# Antibody Fv variants against a Mesorhizobium DUF982 domain-containing protein

The target is a DUF982 domain-containing protein from Mesorhizobium.

Target sequence: MENNRFETPVTVKSATAGPNQLLRSAREASDYLLNSWPGKRSPKHREALQACHDALAGDKPAMNARRAFIAAAREVNVFVSDKAPA

Starting Fv, with the heavy chain (HC) and light chain (LC) each numbered sequentially: VH: QVQLVQSGAEVKKPGASVKVSCKASGYSAGAYFLHWVRQAPGQGLEWMGWIIIPLGTSNYAQKVQGRVTMTADTSTSTAYMDLRSLRSDDTAVYYCARDSYDIAMGVWGQGTTVTVSS VL: DIVMTQTPLSLSVTPGQPASISCKSSQSLTLYGAPAQLYWYLQKPGQPPQLLIYEASKRASGVPDRFSGSGSGTDFTLKISRVEAEDVGIYYCMQDLLARATFGQGTKVEIK

Here is the predicted structure of the unmutated complex.
Amino acid sequence: MENNRFETPVTVKSATAGPNQLLRSAREASDYLLNSWPGKRSPKHREALQACHDALAGDKPAMNARRAFIAAAREVNVFVSDKAPA
Amino acid sequence: QVQLVQSGAEVKKPGASVKVSCKASGYSAGAYFLHWVRQAPGQGLEWMGWIIIPLGTSNYAQKVQGRVTMTADTSTSTAYMDLRSLRSDDTAVYYCARDSYDIAMGVWGQGTTVTVSS
Amino acid sequence: DIVMTQTPLSLSVTPGQPASISCKSSQSLTLYGAPAQLYWYLQKPGQPPQLLIYEASKRASGVPDRFSGSGSGTDFTLKISRVEAEDVGIYYCMQDLLARATFGQGTKVEIK
């Protein structure tokens, strides 16, 4: 089992006018933080990047990255859902 | 307080490479963005990219993609920008700049003049 | 990439008079209700750029209150209520949205 996979995916708004994105892992969350981020690179953004990096290195659980990512996503109003899609 | 001190001026021939250093004094916890911005003589500012220190992840402007590598050595608190296959239109002052908390490019280095001439 | 267009590109001002610089972006710098990611920098002669304004309208620490920023969406303005000799230099707007920064062309401000 990949150490970076989330137990439950996170749904976020697209950086463009496209459909919402489903993020299933610390890797996908990291890519979103790096390439699709719609605002300032705040302390929560940096904490989420660090948590994703730690999960990808195998140093910390993916759940830490998921929690940190959700906190950052809420700050910039891109968080949609932390539940599995219907 | 963070201060950024850059390496000295460079004179290069077309086809060569240049590696500019940017040393940070003062420490901030956690990951941060360090940008490289250049300015050709009489021209405006041109963003070249950023690196996330200490993660090493980088993102480059399209114009320099493939010719630039941004790195950092956390043991010496020094970031580097390596620009390869130099052309005369790479003649510029090269700045490093870092975010201040969540404010982009709040702190700037003094600049490094790179002259590329035949 | 987001294109930033400044007008005018050059401005000659009598000391004590106001100055106004426009910056337009090729797309909105406000996504999902977040503050606009629009910055103003001043580059004085022979110096690196220095931050004046962030989030379109917030003055950086130590910046005099004669500098003010305004605007939203795609249209932004920097105003200097009374230009002083130390305000000479090139003013740049910059956007920092979607992880790829871009600068306007610059506006040179001179004293006449």
């Amino acid at each position: 089992m990949e150490n970076n996979r989330f137990e439950t995916p996170v749904t976020v708004k697209s950086a463009t006018a496209g459909p919402n994105q489903l993020l299933r892992s610390a890797r996908e969350a990291s890519d979103y933080l790096l390439n699709s981020w719609p605002g300032k690179r705040s302390p929560k953004h940096r904490e989420a990047l660090q948590a994703c990096h730690d999960a990808l290195a195998g140093d910390k659980p993916a759940m830490n990255a998921r929690r940190a990512f959700i906190a950052a996503a809420r700050e910039v109003n891109v968080f949609v859902s932390d539940k599995a899609p219907a | 307080q963070v201060q950024l001190v850059q390496s000295g001026a460079e004179v290069k021939k077309p086809g060569a490479s240049v590696k500019v250093s940017c040393k940070a004094s003062g420490y901030s916890a956690g990951a941060y963005f360090l940008h490289w911005v250049r300015q050709a003589p009489g021209q405006g500012l041109e963003w070249m990219g950023w690196i996330i220190i200490p993660l090493g992840t980088s993102n480059y402007a399209q114009k320099v993609q493939g010719r630039v590598t941004m790195t950092a050595d956390t043991s010496t608190s020094t970031a580097y920008m390596d620009l390869r296959s130099l052309r005369s239109d790479d003649t510029a002052v090269y700045y490093c700049a870092r975010d201040s908390y969540d404010i982009a490019m709040g702190v700037w280095g003094q600049g490094t003049t790179v002259t590329v001439s035949s | 990439d987001i294109v930033m267009t400044q007008t005018p590109l050059s401005l000659s001002v009598t000391p004590g008079q106001p100055a106004s610089i426009s910056c337009k972006s090729s797309q909105s710098l406000t996504l999902y209700g977040a503050p606009a990611q629009l910055y103003w920098y001043l580059q004085k002669p022979g110096q690196p750029p220095q931050l004046l304004i962030y989030e379109a309208s917030k003055r950086a620490s130590g910046v005099p209150d004669r500098f003010s920023g305004s605007g939203s969406g795609t249209d932004f303005t920097l105003k200097i209520s009374r230009v002083e000799a130390e305000d000479v230099g090139i003013y740049y707007c910059m956007q920092d949205l979607l992880a790829r920064a871009t600068f306007g062309q610059g506006t040179k401000v001179e004293i006449k």

All structures and outcomes described here come from computational prediction, and none reflects a measurement.

## Mutant 1: LC p.Leu98Asn

LC Leu98, in CDR-L3, rests against target Ser36 and shares a main-chain hydrogen bond with target Trp37. Changing it to asparagine is predicted to destabilize the complex severely. The mutant cannot be placed reliably on the target, so its contacts are unknown. Because the two side chains are similar in size, the loss of nonpolar character is a plausible cause.

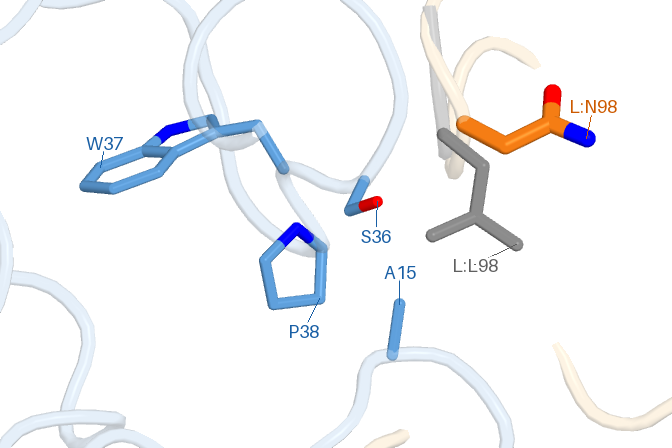
LC p.Leu98Asn, with the old side chain in gray, the new one in orange and target Ala15, Ser36, Trp37 and Pro38 in blue. Dashes in these pictures mark polar contacts in a single prediction; the discussion ignores those that don't recur across predictions.

## Mutant 2: HC p.Asp102Gly and LC p.Tyr32Phe

HC Asp102, in CDR-H3, forms a salt bridge with target Lys40 and touches Ser42. LC Tyr32, in CDR-L1, lies against target Lys13, Pro38, Asn77 and Val78, with hydrogen bonds to the Ser14 backbone and to Asn77.

The double mutant is inferior by the score, and the starting design remains the running best. HC Gly102 only grazes the target, while LC Phe32 keeps most of the ring's contacts but lacks the Ser14 bond. Hydrogen bonds to target Trp37, Arg41 and Arg46 also disappear elsewhere. This comparison alone cannot apportion the cost between the changes.

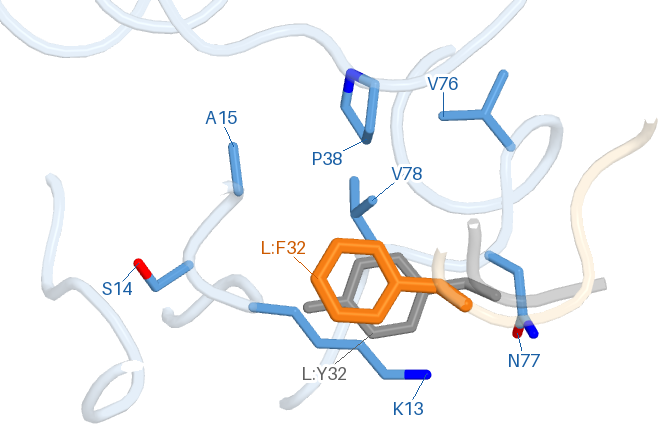
LC p.Tyr32Phe beside target Lys13, Ser14, Pro38, Asn77 and Val78.

## Mutant 3: LC p.Tyr32Phe

Here the only change is removal of the hydroxyl from LC Tyr32, the residue bonded to the backbone of target Ser14. The modelled interface improves, and this mutant becomes the running best.

LC Phe32 contacts target Lys13, Ser14, Ala15, Pro38, Asn77 and Val78, and LC Ala99 now reaches target Asn35. This partly nonpolar patch appears to suit a plain ring, perhaps because the hydroxyl's bond does not repay the cost of shedding water. The result also implicates HC p.Asp102Gly, alone or in combination, in the decline of mutant 2.

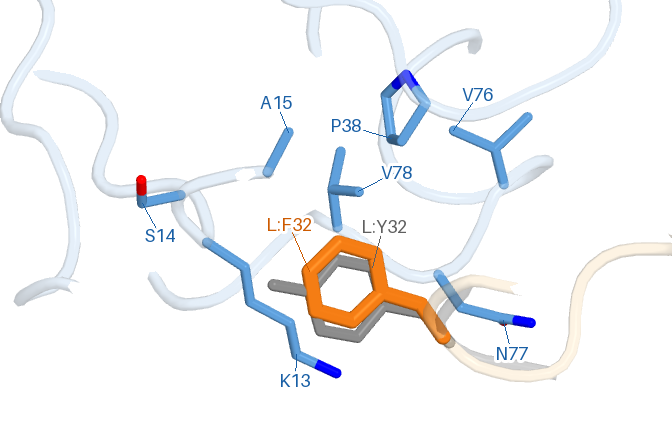
LC p.Tyr32Phe among target Lys13 to Ala15, Pro38 and Val76 to Val78.

## Mutant 4: LC p.Asp96Glu

LC Asp96, in CDR-L3, forms a salt bridge with target Arg41, and glutamate extends its side chain by one methylene. The change is computed to be unfavorable. The bridge survives, but HC Phe33 loses contact with target His45 and Leu49, and LC Ala99 with target Asn35. The longer acid may preserve the charge pair at the expense of the surrounding fit.

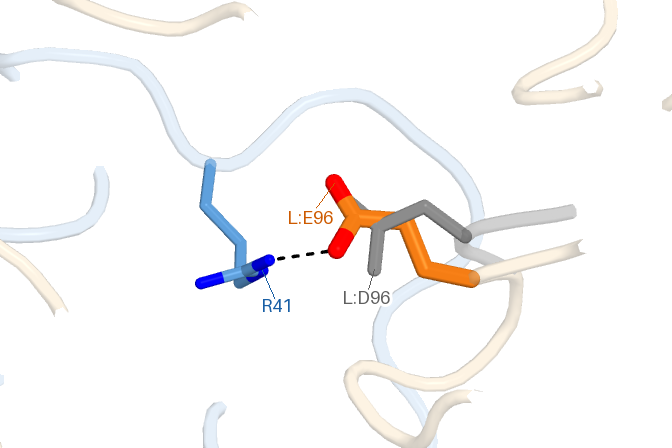
LC p.Asp96Glu next to target Arg41.

## Mutant 5: HC p.Tyr101Asp and LC p.Leu98Phe

HC Tyr101, in CDR-H3, bonds to target Arg46 through its backbone, while LC Leu98 meets target Ser36 and Trp37. With both replaced, predicted affinity is higher, and the pair is carried forward.

HC Asp101 keeps the backbone bond. LC Phe98 spreads across target Ala15, Ser36, Trp37 and Pro38, though its main-chain bond to Trp37 is absent from this model. Other losses include the salt bridge from LC Glu55 to target Lys40. Broader packing by the ring could explain the gain, but neither change is tested alone.

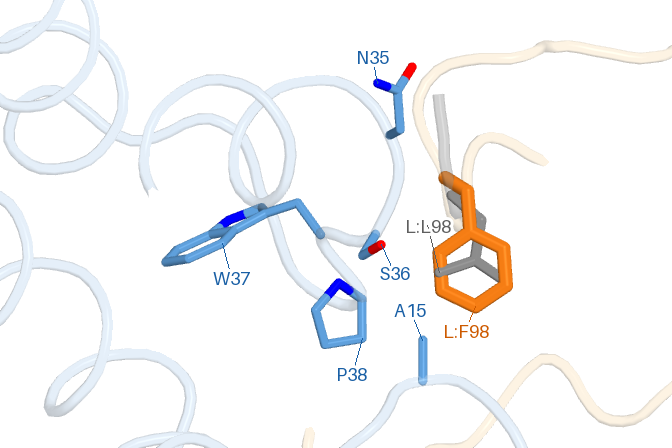
LC p.Leu98Phe with target Ala15 and Asn35 to Pro38.

## Mutant 6: HC p.Ser58Thr and HC p.Asp101Thr

HC Ser58, in CDR-H2, has no persistent contact with the target, and HC Asp101 makes the backbone bond to target Arg46. Threonine at both positions leaves the score essentially unchanged, and neither is retained. HC Thr58 stays out of contact and HC Thr101 preserves the bond, as expected of an interaction that does not use the side chain.

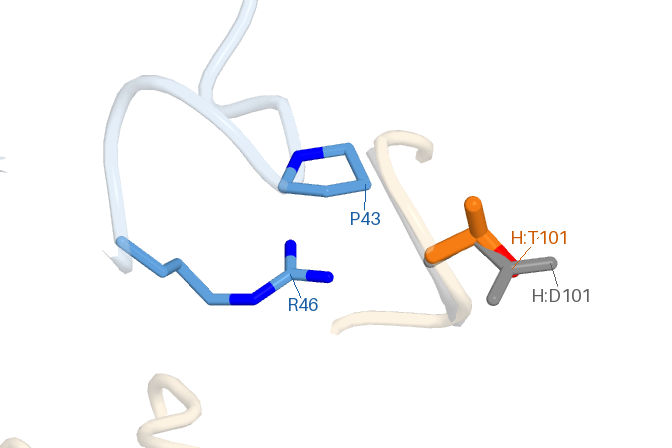
HC p.Asp101Thr near target Pro43 and Arg46.

## Mutant 7: LC p.Phe98Asn

Asparagine replaces LC Phe98, which covers target Ala15, Ser36, Trp37 and Pro38. The modelled interface deteriorates. LC Asn98 makes the main-chain bond to target Trp37 but packs only against Ser36, and HC Thr57 parts from target Leu34. Together with mutant 1, this suggests that the position needs hydrophobic bulk, for which the backbone bond is no substitute.

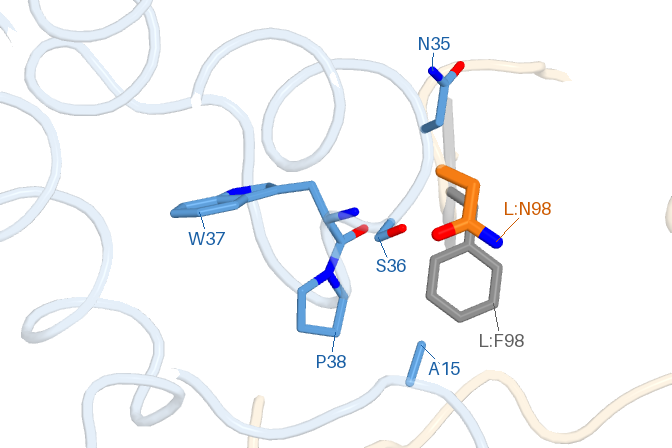
LC p.Phe98Asn alongside target Ala15, Ser36, Trp37 and Pro38.

## Mutant 8: LC p.Gln37Trp

LC Gln37, in CDR-L1, sits against target Gly39 and Lys40. Tryptophan in its place lowers predicted affinity. The new residue keeps those contacts and adds both packing against target Pro38 and a hydrogen bond to its backbone. LC Glu55 regains its bridge to target Lys40, while HC His35 loses its bond to target Arg41. The bulky indole may disturb the fit, but the contacts do not clearly explain the result.

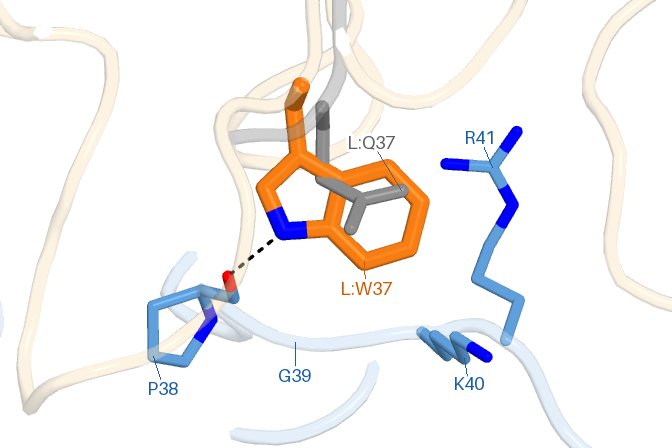
LC p.Gln37Trp at the target loop from Pro38 to Arg41.

## Mutant 9: HC p.Asp102Gly

Glycine removes the side chain of HC Asp102, which pairs with target Lys40. The change is computed to be roughly neutral and is not kept. HC Gly102 makes only glancing contact, and the hydrogen bonds from HC His35 to target Arg41 and from HC Asp101 to target Arg46 lapse. Why these losses cost so little is unclear. The contrast with mutant 2 suggests that the effect depends on the surrounding sequence.

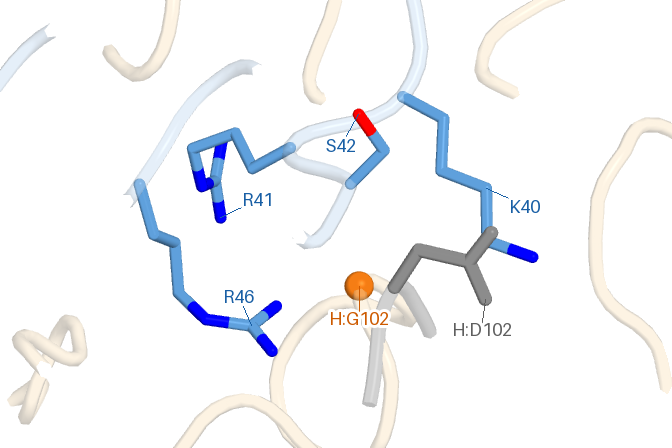
HC p.Asp102Gly with target Lys40, Arg41, Ser42 and Arg46.

## Mutant 10: LC p.Phe32Thr

LC Phe32 lies against target Lys13, Pro38 and Val78 in the running best. Substituting threonine is predicted to destabilize the complex. LC Thr32 merely brushes target Lys13, Val76 and Asn77, probably because a short, branched, polar side chain cannot span the patch that the ring covers.

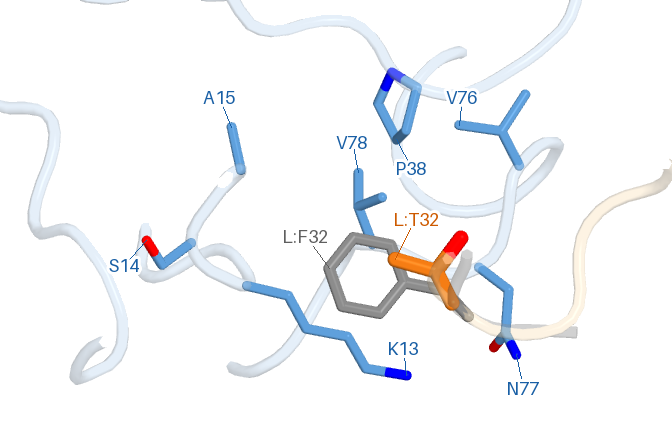
LC p.Phe32Thr amid target Lys13, Pro38, Val76, Asn77 and Val78.

## Mutant 11: LC p.Leu97Lys

LC Leu97, in CDR-L3, touches target Pro38. With lysine here, predicted affinity is about the same, and the running best stands. LC Lys97 forms no lasting contact with the target. The leucine may be dispensable because LC Leu31, Phe32 and Phe98 also pack around that proline.

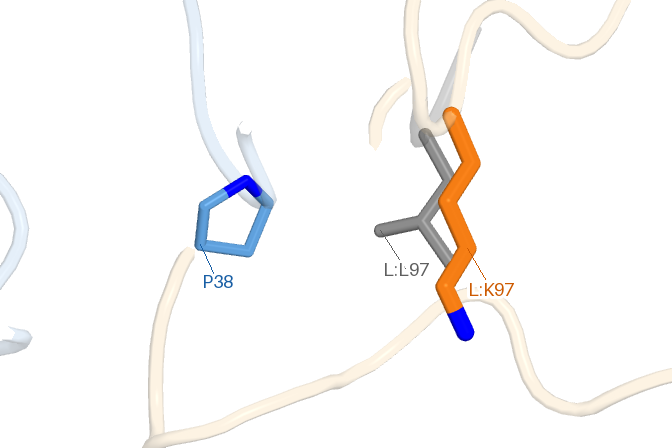
LC p.Leu97Lys beside target Pro38.

## Mutant 12: LC p.Ala34Asn

LC Ala34, in CDR-L1, makes no consistent contact with the target. The asparagine mutant is superior by the score and becomes the running best.

LC Asn34 packs against target Pro38, Gly39 and Val76 and hydrogen-bonds to the Val76 backbone. Elsewhere, HC Asp102 gains a salt bridge to target Arg46, while HC His35 and HC Thr57 lose their contacts with target Arg41 and Leu34, respectively. The gain probably arises because the amide reaches a surface and a backbone partner that alanine cannot.

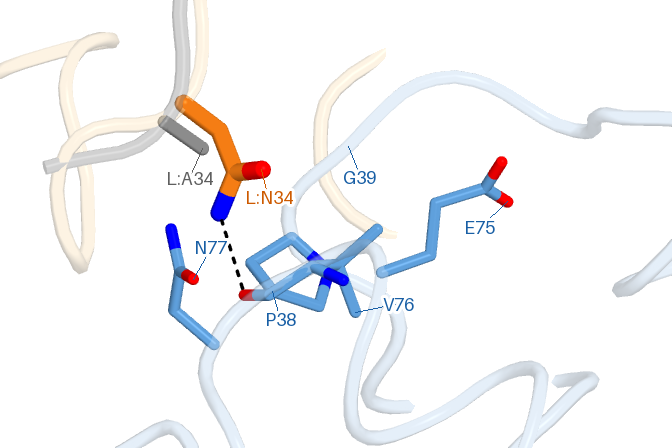
LC p.Ala34Asn with target Pro38, Gly39 and Glu75 to Asn77.

## Mutant 13: HC p.Pro54Val

HC Pro54, in CDR-H2, has no stable partner on the target. Its change to valine is computed to be favorable and is carried forward.

HC Val54 itself only skims target Gln50 and His53. However, HC Ala31 now packs against target Arg46 and Leu49, and HC Tyr32 against target Arg46, while HC Phe33 and Leu55 give up target Leu49. The benefit therefore seems indirect: removing proline's backbone constraint may let the HC loops settle differently along this target helix.

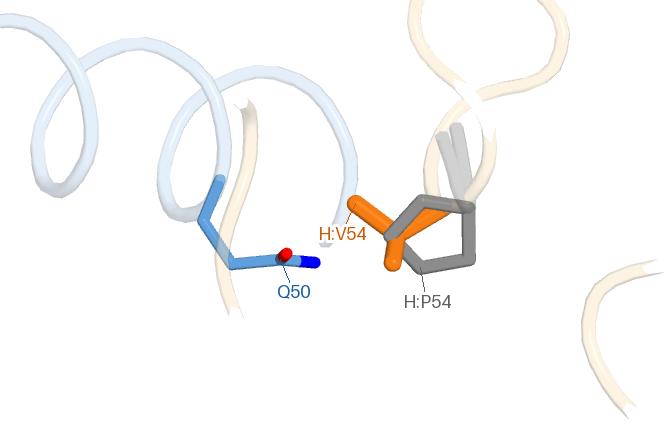
HC p.Pro54Val near target Gln50.

## Mutant 14: LC p.Phe32Leu

Leucine replaces LC Phe32, which contacts target Lys13, Pro38 and Val78 and bonds through its backbone to Asn77. The modelled interface is of similar quality, and phenylalanine stays. LC Leu32 retains all of these but the Val78 contact, although LC Phe98 loses the main-chain bond to target Trp37 that it makes in the running best. Set beside the threonine result, this suggests that nonpolar bulk matters here more than aromaticity.

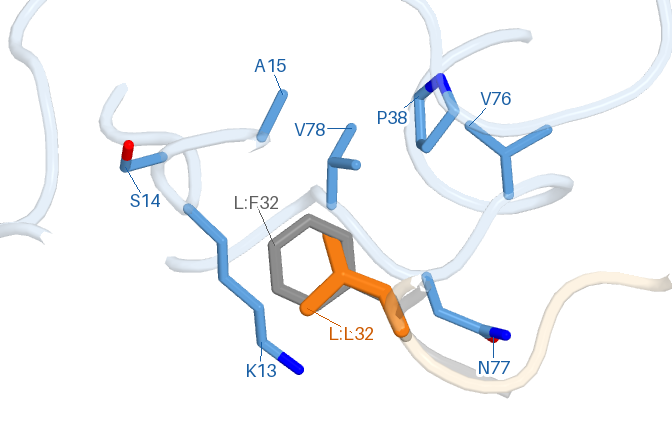
LC p.Phe32Leu facing target Lys13, Pro38, Asn77 and Val78.

## Mutant 15: HC p.Phe33Asp and LC p.Phe98His

HC Phe33, in CDR-H1, packs against target Leu34, Arg41 and His45. LC Phe98 covers target Ala15 and Ser36 to Pro38. Changing both gives a far lower predicted affinity.

HC Asp33 trades the ring's packing for salt bridges with target Arg41 and Arg46. LC His98 hydrogen-bonds to the backbone of target Trp37 but packs only against Ser36. The new polar interactions apparently cannot make up for the lost nonpolar burial, though the share due to each change is unknown.

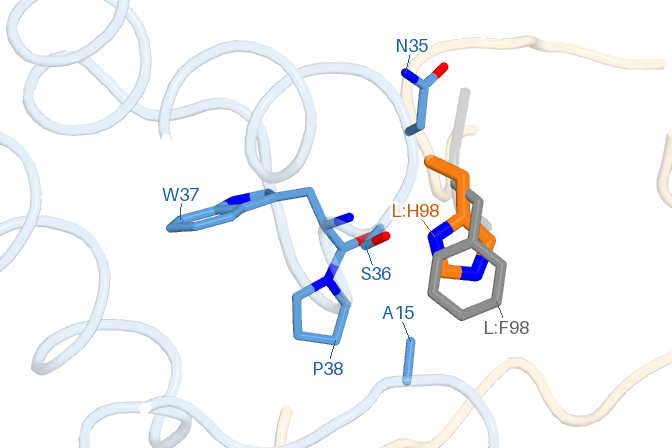
LC p.Phe98His with target Ala15, Ser36, Trp37 and Pro38.

## Mutant 16: HC p.Asp101Pro

HC Asp101, whose backbone bonds to target Arg46, is changed to proline. By the score, the mutant is about level with the running best, which it does not displace. HC Pro101 scarcely meets target Arg46, and HC Asp102 loses its contact with target Ser42 and its bridge to Arg46. These polar interactions may contribute little overall, in keeping with mutant 9.

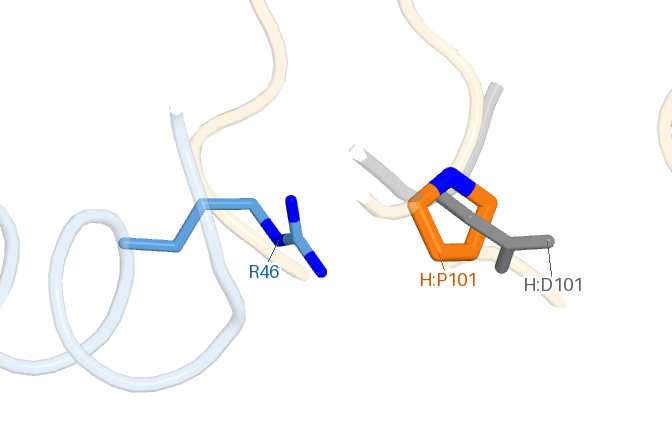
HC p.Asp101Pro next to target Arg46.

## The design with HC p.Pro54Val, HC p.Tyr101Asp, LC p.Tyr32Phe, LC p.Ala34Asn and LC p.Leu98Phe

The best design overall is mutant 13, which includes the changes from mutants 3, 5 and 12. It is far superior to the starting design by the score, and its interface is predicted with confidence.

Its sequence: VH: QVQLVQSGAEVKKPGASVKVSCKASGYSAGAYFLHWVRQAPGQGLEWMGWIIIVLGTSNYAQKVQGRVTMTADTSTSTAYMDLRSLRSDDTAVYYCARDSDDIAMGVWGQGTTVTVSS VL: DIVMTQTPLSLSVTPGQPASISCKSSQSLTLFGNPAQLYWYLQKPGQPPQLLIYEASKRASGVPDRFSGSGSGTDFTLKISRVEAEDVGIYYCMQDLFARATFGQGTKVEIK

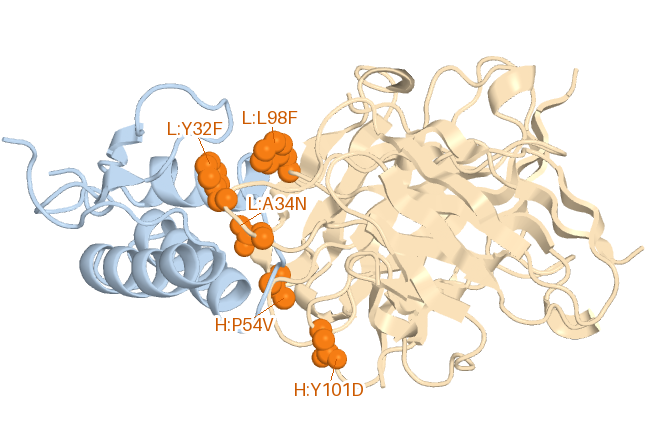
The whole final complex, with the target in pale blue, the binder in pale orange and side chains that differ from the start as orange spheres.

## What the predictions favor against this target

The predictions favor large nonpolar side chains around target Pro38 and the neighboring loops. Phenylalanine or leucine serves at LC position 32, and phenylalanine gives the broadest packing at LC position 98. Beside them, asparagine at LC position 34 supplies a hydrogen bond to the backbone of target Val76.

Target Arg41 pairs with HC Asp99 and LC Asp96, and the shorter acid is preferred at the latter position. HC Phe33 and Trp50 cover target Leu34, although neither is varied alone. HC Ala31, Tyr32 and Leu55 line the target helix from Arg46 to His53, and valine is favored over proline at nearby HC position 54. HC positions 58 and 101 and LC position 97 tolerate the changes tried, whereas tolerance at HC position 102 seems to depend on context.

The predictions disfavor small polar residues at LC positions 32 and 98, tryptophan at LC position 37, glutamate at LC position 96, and the joint replacement of HC Phe33 and LC Phe98 with polar residues. Added hydrogen bonds or salt bridges do not by themselves ensure a higher predicted affinity, and they appear most useful where the nonpolar packing stays intact.